# Minibinder mutations against an Actinomycetes DUF222 protein

The target is a DUF222 domain-containing protein from Actinomycetes, possibly a single domain of it.

Target sequence: MKIGLALRELHRSETDLTHDLMQAGERHKADHEIFYVANDLAAWSRKHVVEIARIAGNYGEHLDPDVASELTLMEKIREKGGQMLGRDASAGLLLLRDLRHILMQATGVSADWEMIGQAAQGIRHQDLLAVTERCHPETLRQSRWANSMIKESSTQILIS

Starting binder sequence: MSVREELRLAFESNRDARALAAELFARMRRSGFRPTQDDIDAVPGLSPEARAVLERFLDIFGP

Computed backbone of the complex, before any changes:
Amino acid sequence: MKIGLALRELHRSETDLTHDLMQAGERHKADHEIFYVANDLAAWSRKHVVEIARIAGNYGEHLDPDVASELTLMEKIREKGGQMLGRDASAGLLLLRDLRHILMQATGVSADWEMIGQAAQGIRHQDLLAVTERCHPETLRQSRWANSMIKESSTQILIS
Amino acid sequence: MSVREELRLAFESNRDARALAAELFARMRRSGFRPTQDDIDAVPGLSPEARAVLERFLDIFGP
């Protein structure tokens, strides 16, 4: 069923968003707001991946409920943090690039949740609709956070 | 302790906006601390930077 394919795509996009948020948090951890908030928002997407993997089984999809390289990814991010410091001449532009990327990814995930929610409503799959109602608002907050940080950061960075 | 008193103490102990963000996040994770806009508005002497941090927290983690 094509809903299963959409859930597979959503699983991939939420997994990518989890990694993108974790990477931004680690790369910019000197900014305590970015470090703590990005990691908490990553945990939201990690929970979304669990929910998607569970519900996708109803549509014949066997998706990984764990963000498979979370610990390994965090170890690699920590090791590369020292290497990224060597490129620090454009640290502000790197922050804006990371925030723009997160905003774009969260917006795409939000669109995917909208499509899934409409389909769930059309076939009256109450569990899938409930998953959407829990996850989609958190995705919208992720996009709002990225946008608010761009608004806060852009002037100081771009006029420096 | 009231939410407003907690906000005042957090701001007084963490005048740097980056340190304030870390403290607010820690309190939220530890205790479910959830200020309202009225609570933020009631704290005297908030710098523009501190207010921005608090309002982002409310927007992202509030009800």
């Amino acid at each position: 069923m094509k809903i299963g394919l959409a859930l597979r795509e959503l699983h991939r996009s939420e997994t990518d968003l989890t990694h993108d948020l974790m990477q931004a948090g680690e790369r910019h951890k000197a900014d305590h707001e970015i470090f703590y908030v990005a990691n908490d928002l990553a945990a939201w997407s990690r929970k979304h991946v669990v929910e998607i993997a569970r519900i996708a089984g109803n549509y014949g999809e066997h998706l990984d409920p764990d963000v498979a390289s979370e610990l390994t990814l965090m170890e690699k991010i920590r090791e590369k943090g020292g290497q990224m410091l060597g490129r620090d001449a454009s640290a502000g532009l790197l922050l804006l690039r990371d925030l723009r990327h997160i905003l774009m990814q969260a917006t795409g995930v939000s669109a995917d949740w909208e499509m899934i929610g409409q389909a769930a409503q059309g076939i009256r799959h109450q569990d899938l609709l409930a998953v959407t109602e829990r996850c989609h608002p958190e995705t919208l907050r992720q996009s709002r956070w990225a946008n608010s940080m761009i608004k806060e950061s852009s002037t100081q960075i771009l006029i420096s | 302790m009231s939410v407003r008193e907690e906000l005042r103490l957090a701001f007084e102990s963490n005048r740097d906006a980056r340190a304030l963000a870390a403290e607010l996040f820690a309190r939220m994770r530890r205790s479910g601390f959830r200020p309202t806009q009225d609570d933020i508005d009631a704290v005297p002497g908030l710098s523009p930077e501190a207010r921005a941090v608090l309002e982002r927290f409310l927007d992202i983690f509030g009800p």

All structures and binding effects here are computed, and none has been measured experimentally.

## Trial 1: F25R+F61L

F25R+F61L scores far below the parent, the starting design. Binder F25 (helix 2) packs against target Y36 and D40, and F61 (helix 4) against target V37, D40 and W44. The variant has no reliable pose; losing aromatic surface is a possible cause.

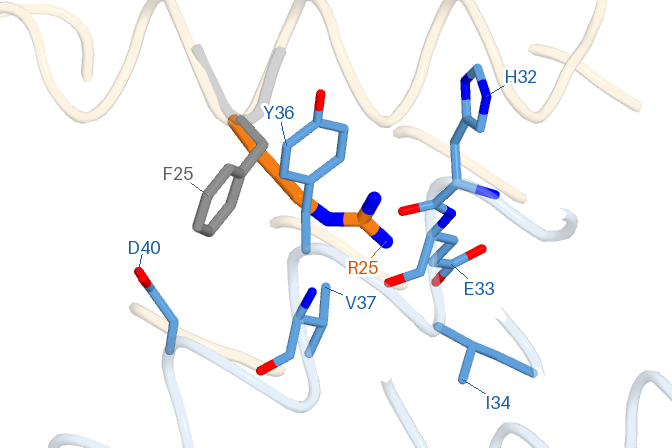
F25R overlaid on the parent's pose near target Y36 and D40, with the old side chain gray, the new orange and target residues blue. Throughout, dashed lines are the polar contacts of just the one model drawn; the discussion ignores those that don't recur across predictions.

## Trial 2: F25Y+R56Y

F25Y+R56Y ranks much worse, and its placement is uncertain. In the parent, helix 4's R56 forms salt bridges with target E33 and E152. Tyrosine cannot supply that positive charge, though the hydroxyl added at binder position 25 may also contribute.

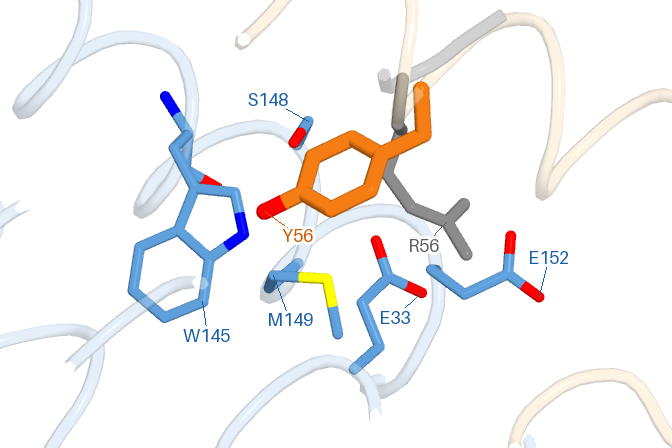
R56Y on the parent's pose, with target E33 and E152.

## Trial 3: A22I+R56K+I60L

A22I+R56K+I60L is predicted to weaken binding greatly, with no dependable pose. Isoleucine adds bulk where binder A22 meets target H32 and Y36, while leucine reshapes the side chain lying against target R144 and W145. Lysine keeps R56's charge but lacks its broad hydrogen-bonding head.

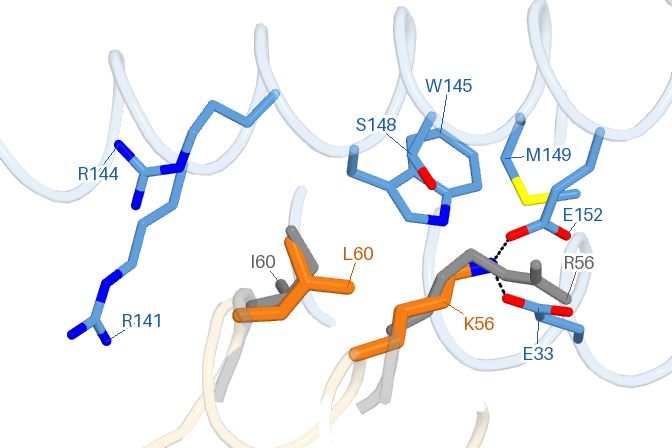
R56K+I60L with target E33, R144, W145 and E152.

## Trial 4: R56F+P63A

R56F+P63A scores far below the parent and finds no clear pose. Phenylalanine removes the charge facing target E33 and E152. Alanine loosens the binder's tail, where the P63 backbone hydrogen-bonds to target R141. The starting design remains the parent.

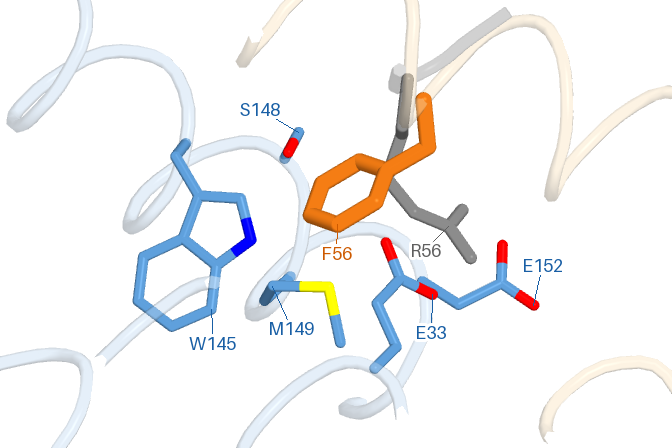
R56F on the parent's pose, with target E33, M149 and E152.

## Trial 5: A17P+F25Y+A26P

A17P+F25Y+A26P, all in helix 2, ranks better and becomes the parent. Y25 retains packing on target Y36 and D40, reaches V37 and hydrogen-bonds to D40. Neither alanine had a steady contact; P17 only grazes target E152, and P26 makes no lasting contact.

The pose shifts: binder R18 gains salt bridges to target D31 and E33, while the backbone bonds from binder D59 to target R144 and binder I60 to target R141 disappear. Prolines can bend helices and may favor this arrangement, but no mutation is isolated.

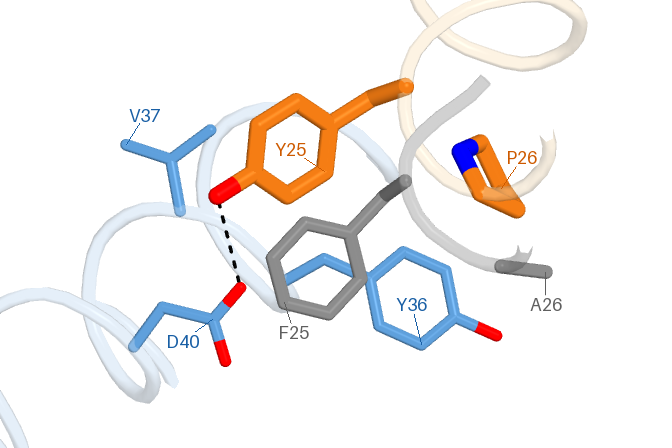
F25Y+A26P with target Y36, V37 and D40.

## Trial 6: R18K+D59E

R18K+D59E ranks far worse, with no reliable pose. The parent's R18 pairs with target D31, E33 and E152, and its D59 with target R144. The mutations preserve charge, so side-chain shape and reach may matter too.

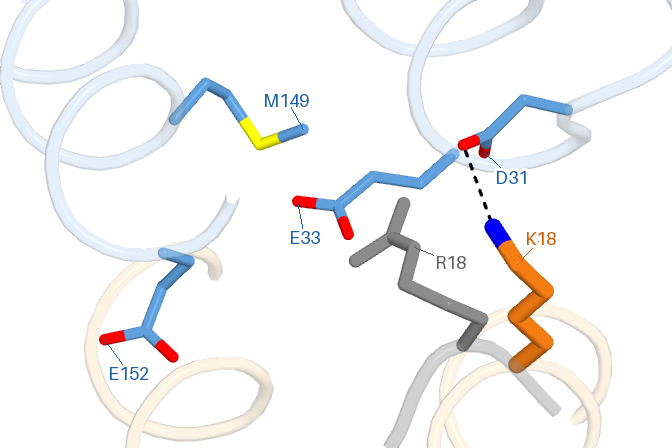
R18K with target D31, E33 and E152.

## Trial 7: Y25F+D59P

Y25F+D59P is predicted to strengthen binding greatly and is carried forward. Restored F25 has no steady contact, giving up the tyrosine's packing and hydrogen bond. In helix 4, P59 replaces D59's salt bridge to target R144 and backbone bond to R141 with a backbone bond to R144.

The pose moves again. Binder A19 now rests on target H32, A22 on target E33 and E23 on target Y36, while R18 releases target E152. The gain may reflect how the whole binder sits, since the mutated residues themselves lose contacts.

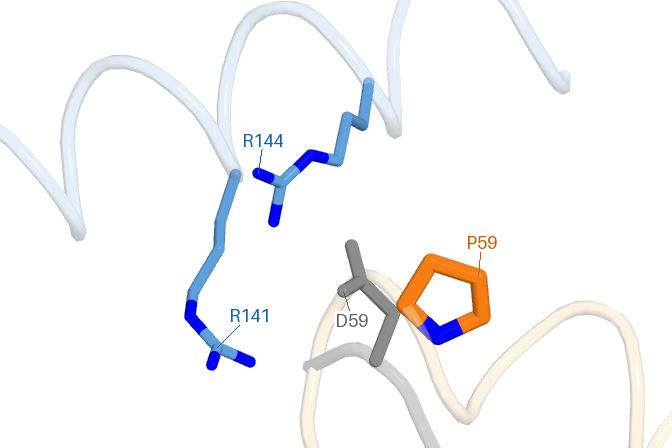
D59P with target R141 and R144.

## Trial 8: R18K+P26A+I60V

R18K+P26A+I60V scores far below the new parent and cannot be placed reliably. Binder P26, which now lies against target D40, loses its rigid ring. Valine offers target R144 and W145 less surface than I60, and lysine may bridge target D31 and E33 less well than R18.

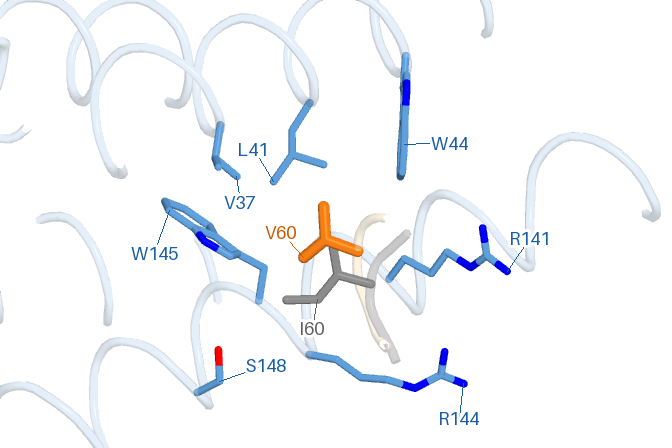
I60V with target R141, R144 and W145.

## Trial 9: R18E+A19G+A22Q

R18E+A19G+A22Q ranks much worse, leaving the pose unresolved. Glutamate would be expected to repel target D31 and E33, which R18 attracts. Glycine removes the methyl touching target H32, and glutamine may crowd A22's place against target E33.

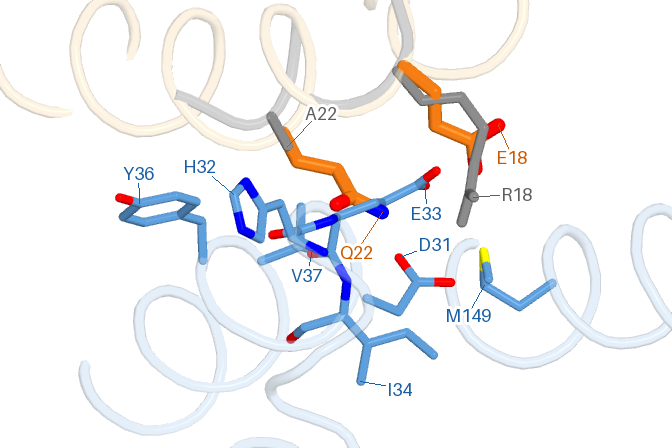
R18E+A22Q on the parent's pose, with target D31, H32 and E33.

## Trial 10: A22V+F57H

A22V+F57H is predicted to weaken binding sharply. V22 leaves target E33 and merely brushes V37. Helix 4's F57 packs on target E33 and V37, whereas the more polar H57 keeps only V37. The binder shifts and R18 loses its salt bridges to target D31 and E33, which may account for the drop.

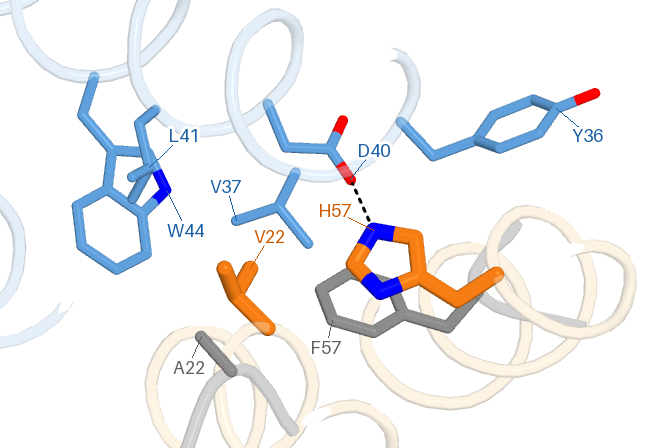
A22V+F57H with the parent laid onto the new pose, near target Y36, V37 and D40.

## Trial 11: I60E+G62W

I60E+G62W scores far lower, without a trustworthy pose. Glutamate puts charge where binder I60 packs against target R144 and W145. Tryptophan may restrict the loop conformation that lets the G62 backbone hydrogen-bond to target R141.

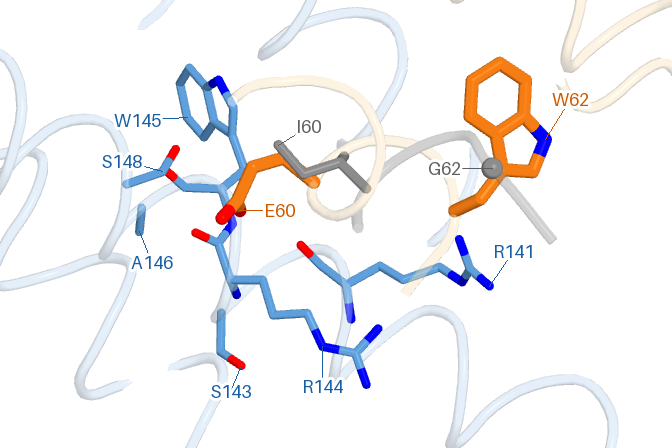
I60E+G62W on the parent's pose, with target R141, R144 and W145.

## Trial 12: R18W+R56Q+I60V

R18W+R56Q+I60V ranks far worse, and no clear pose emerges. It neutralizes the binder arginines facing target D31, E33 and E152, probably a costly change, and trims the side chain against target W145.

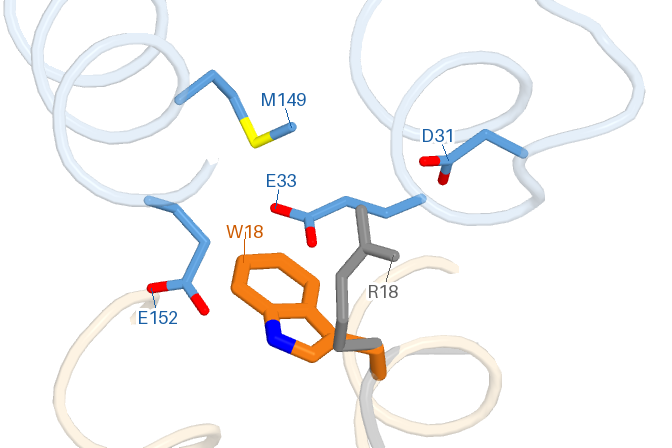
R18W on the parent's pose, with target D31, E33 and E152.

## Trial 13: P26A+F33E+F57Y

P26A+F33E+F57Y scores well below the parent, by a large margin. Y57 keeps F57's packing, adds target W145, and hydrogen-bonds to target E33 and W145. However, A26 only skims target D40, and binder R18, A19 and R29 lose target D31, H32 and R141, respectively. Binder loop position 33 has no steady contact before or after, so any effect there is probably indirect. New hydrogen bonds alone do not ensure a better rank.

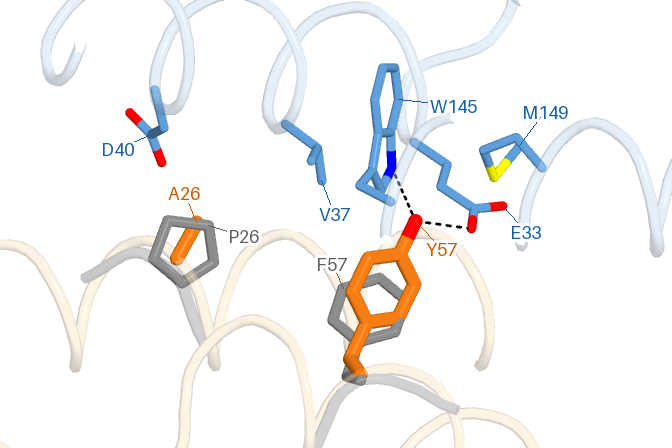
F57Y+P26A with target E33, D40 and W145.

## Trial 14: P59E+F61L+P63M

P59E+F61L+P63M is predicted to weaken binding substantially, with uncertain placement. Replacing the prolines may loosen the backbone that hydrogen-bonds to target R144 and R141. Leucine also removes F61's ring from target V37 and W44.

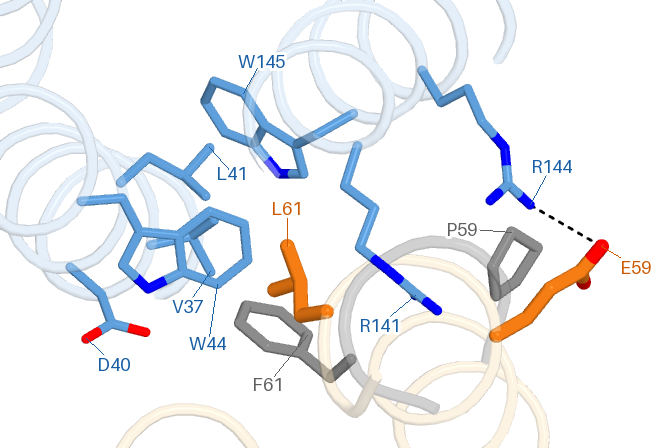
F61L+P59E with target V37, W44 and R144.

## Trial 15: R30A+F57R+F61R

R30A+F57R+F61R ranks far worse and lacks a dependable pose. Alanine cannot form the salt bridge between helix 2's R30 and target D40. The new arginines put charge where aromatic rings cover target V37 and W44, likely a poor match.

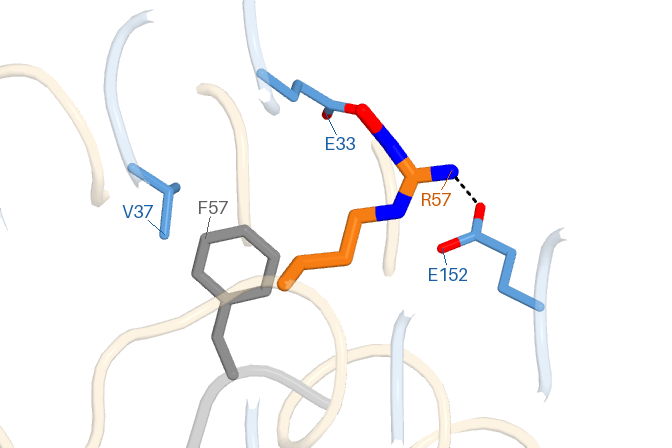
F57R with target E33, V37 and E152.

## Trial 16: R29N+F57L

R29N+F57L scores far below the parent. In helix 2, N29 keeps R29's packing on target W44, removes a like charge near target R141, and hydrogen-bonds to target E138 and R141. Yet L57 loses steady contact, and binder A19, A22 and E23 leave target H32, E33 and Y36. These losses may outweigh the gains, which include a salt bridge from binder R18 to target E152.

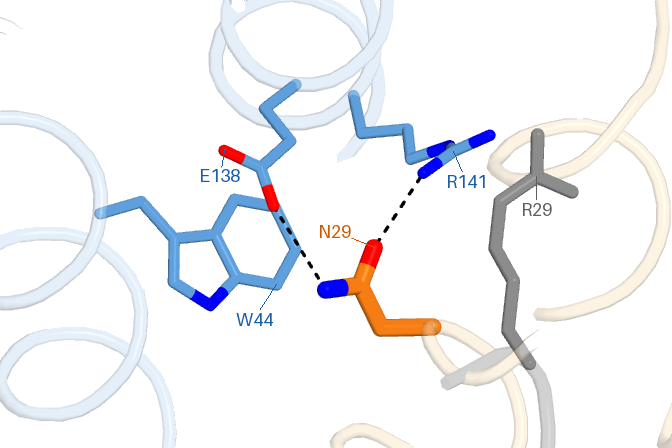
R29N with the parent laid onto the new pose, near target W44, E138 and R141.

## The final design and what the predictions favor

The best design comes from trial 7 and differs from the start by A17P+A26P+D59P. It ranks far better than the start, with a confidently predicted interface.

Final sequence: MSVREELRLAFESNRDPRALAAELFPRMRRSGFRPTQDDIDAVPGLSPEARAVLERFLPIFGP

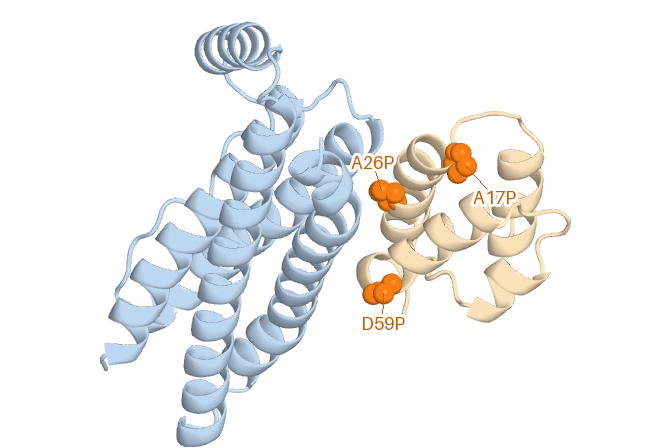
The final complex, with target pale blue, binder pale orange and side chains differing from the start as orange spheres.

Every trial combines mutations, so individual preferences remain inferences. The predictions favor arginines against the target's acidic residues: binder R18 with D31 and E33, R56 with E33 and E152, and R30 with D40. They favor hydrophobic packing from binder F57 on target E33 and V37, F61 on V37 and W44, and I60 on R144 and W145.

Small binder residues at 19 and 22 appear to suit target H32 and E33, alongside binder E23 on target Y36, P26 on D40 and R29 on W44. The backbone of binder P59, I60, G62 and P63 supplies hydrogen bonds to target R144 and R141.

The predictions argue against replacing R18 or R56, even with lysine, enlarging A22, shrinking or charging the hydrophobic side chains, and altering the proline- and glycine-containing tail.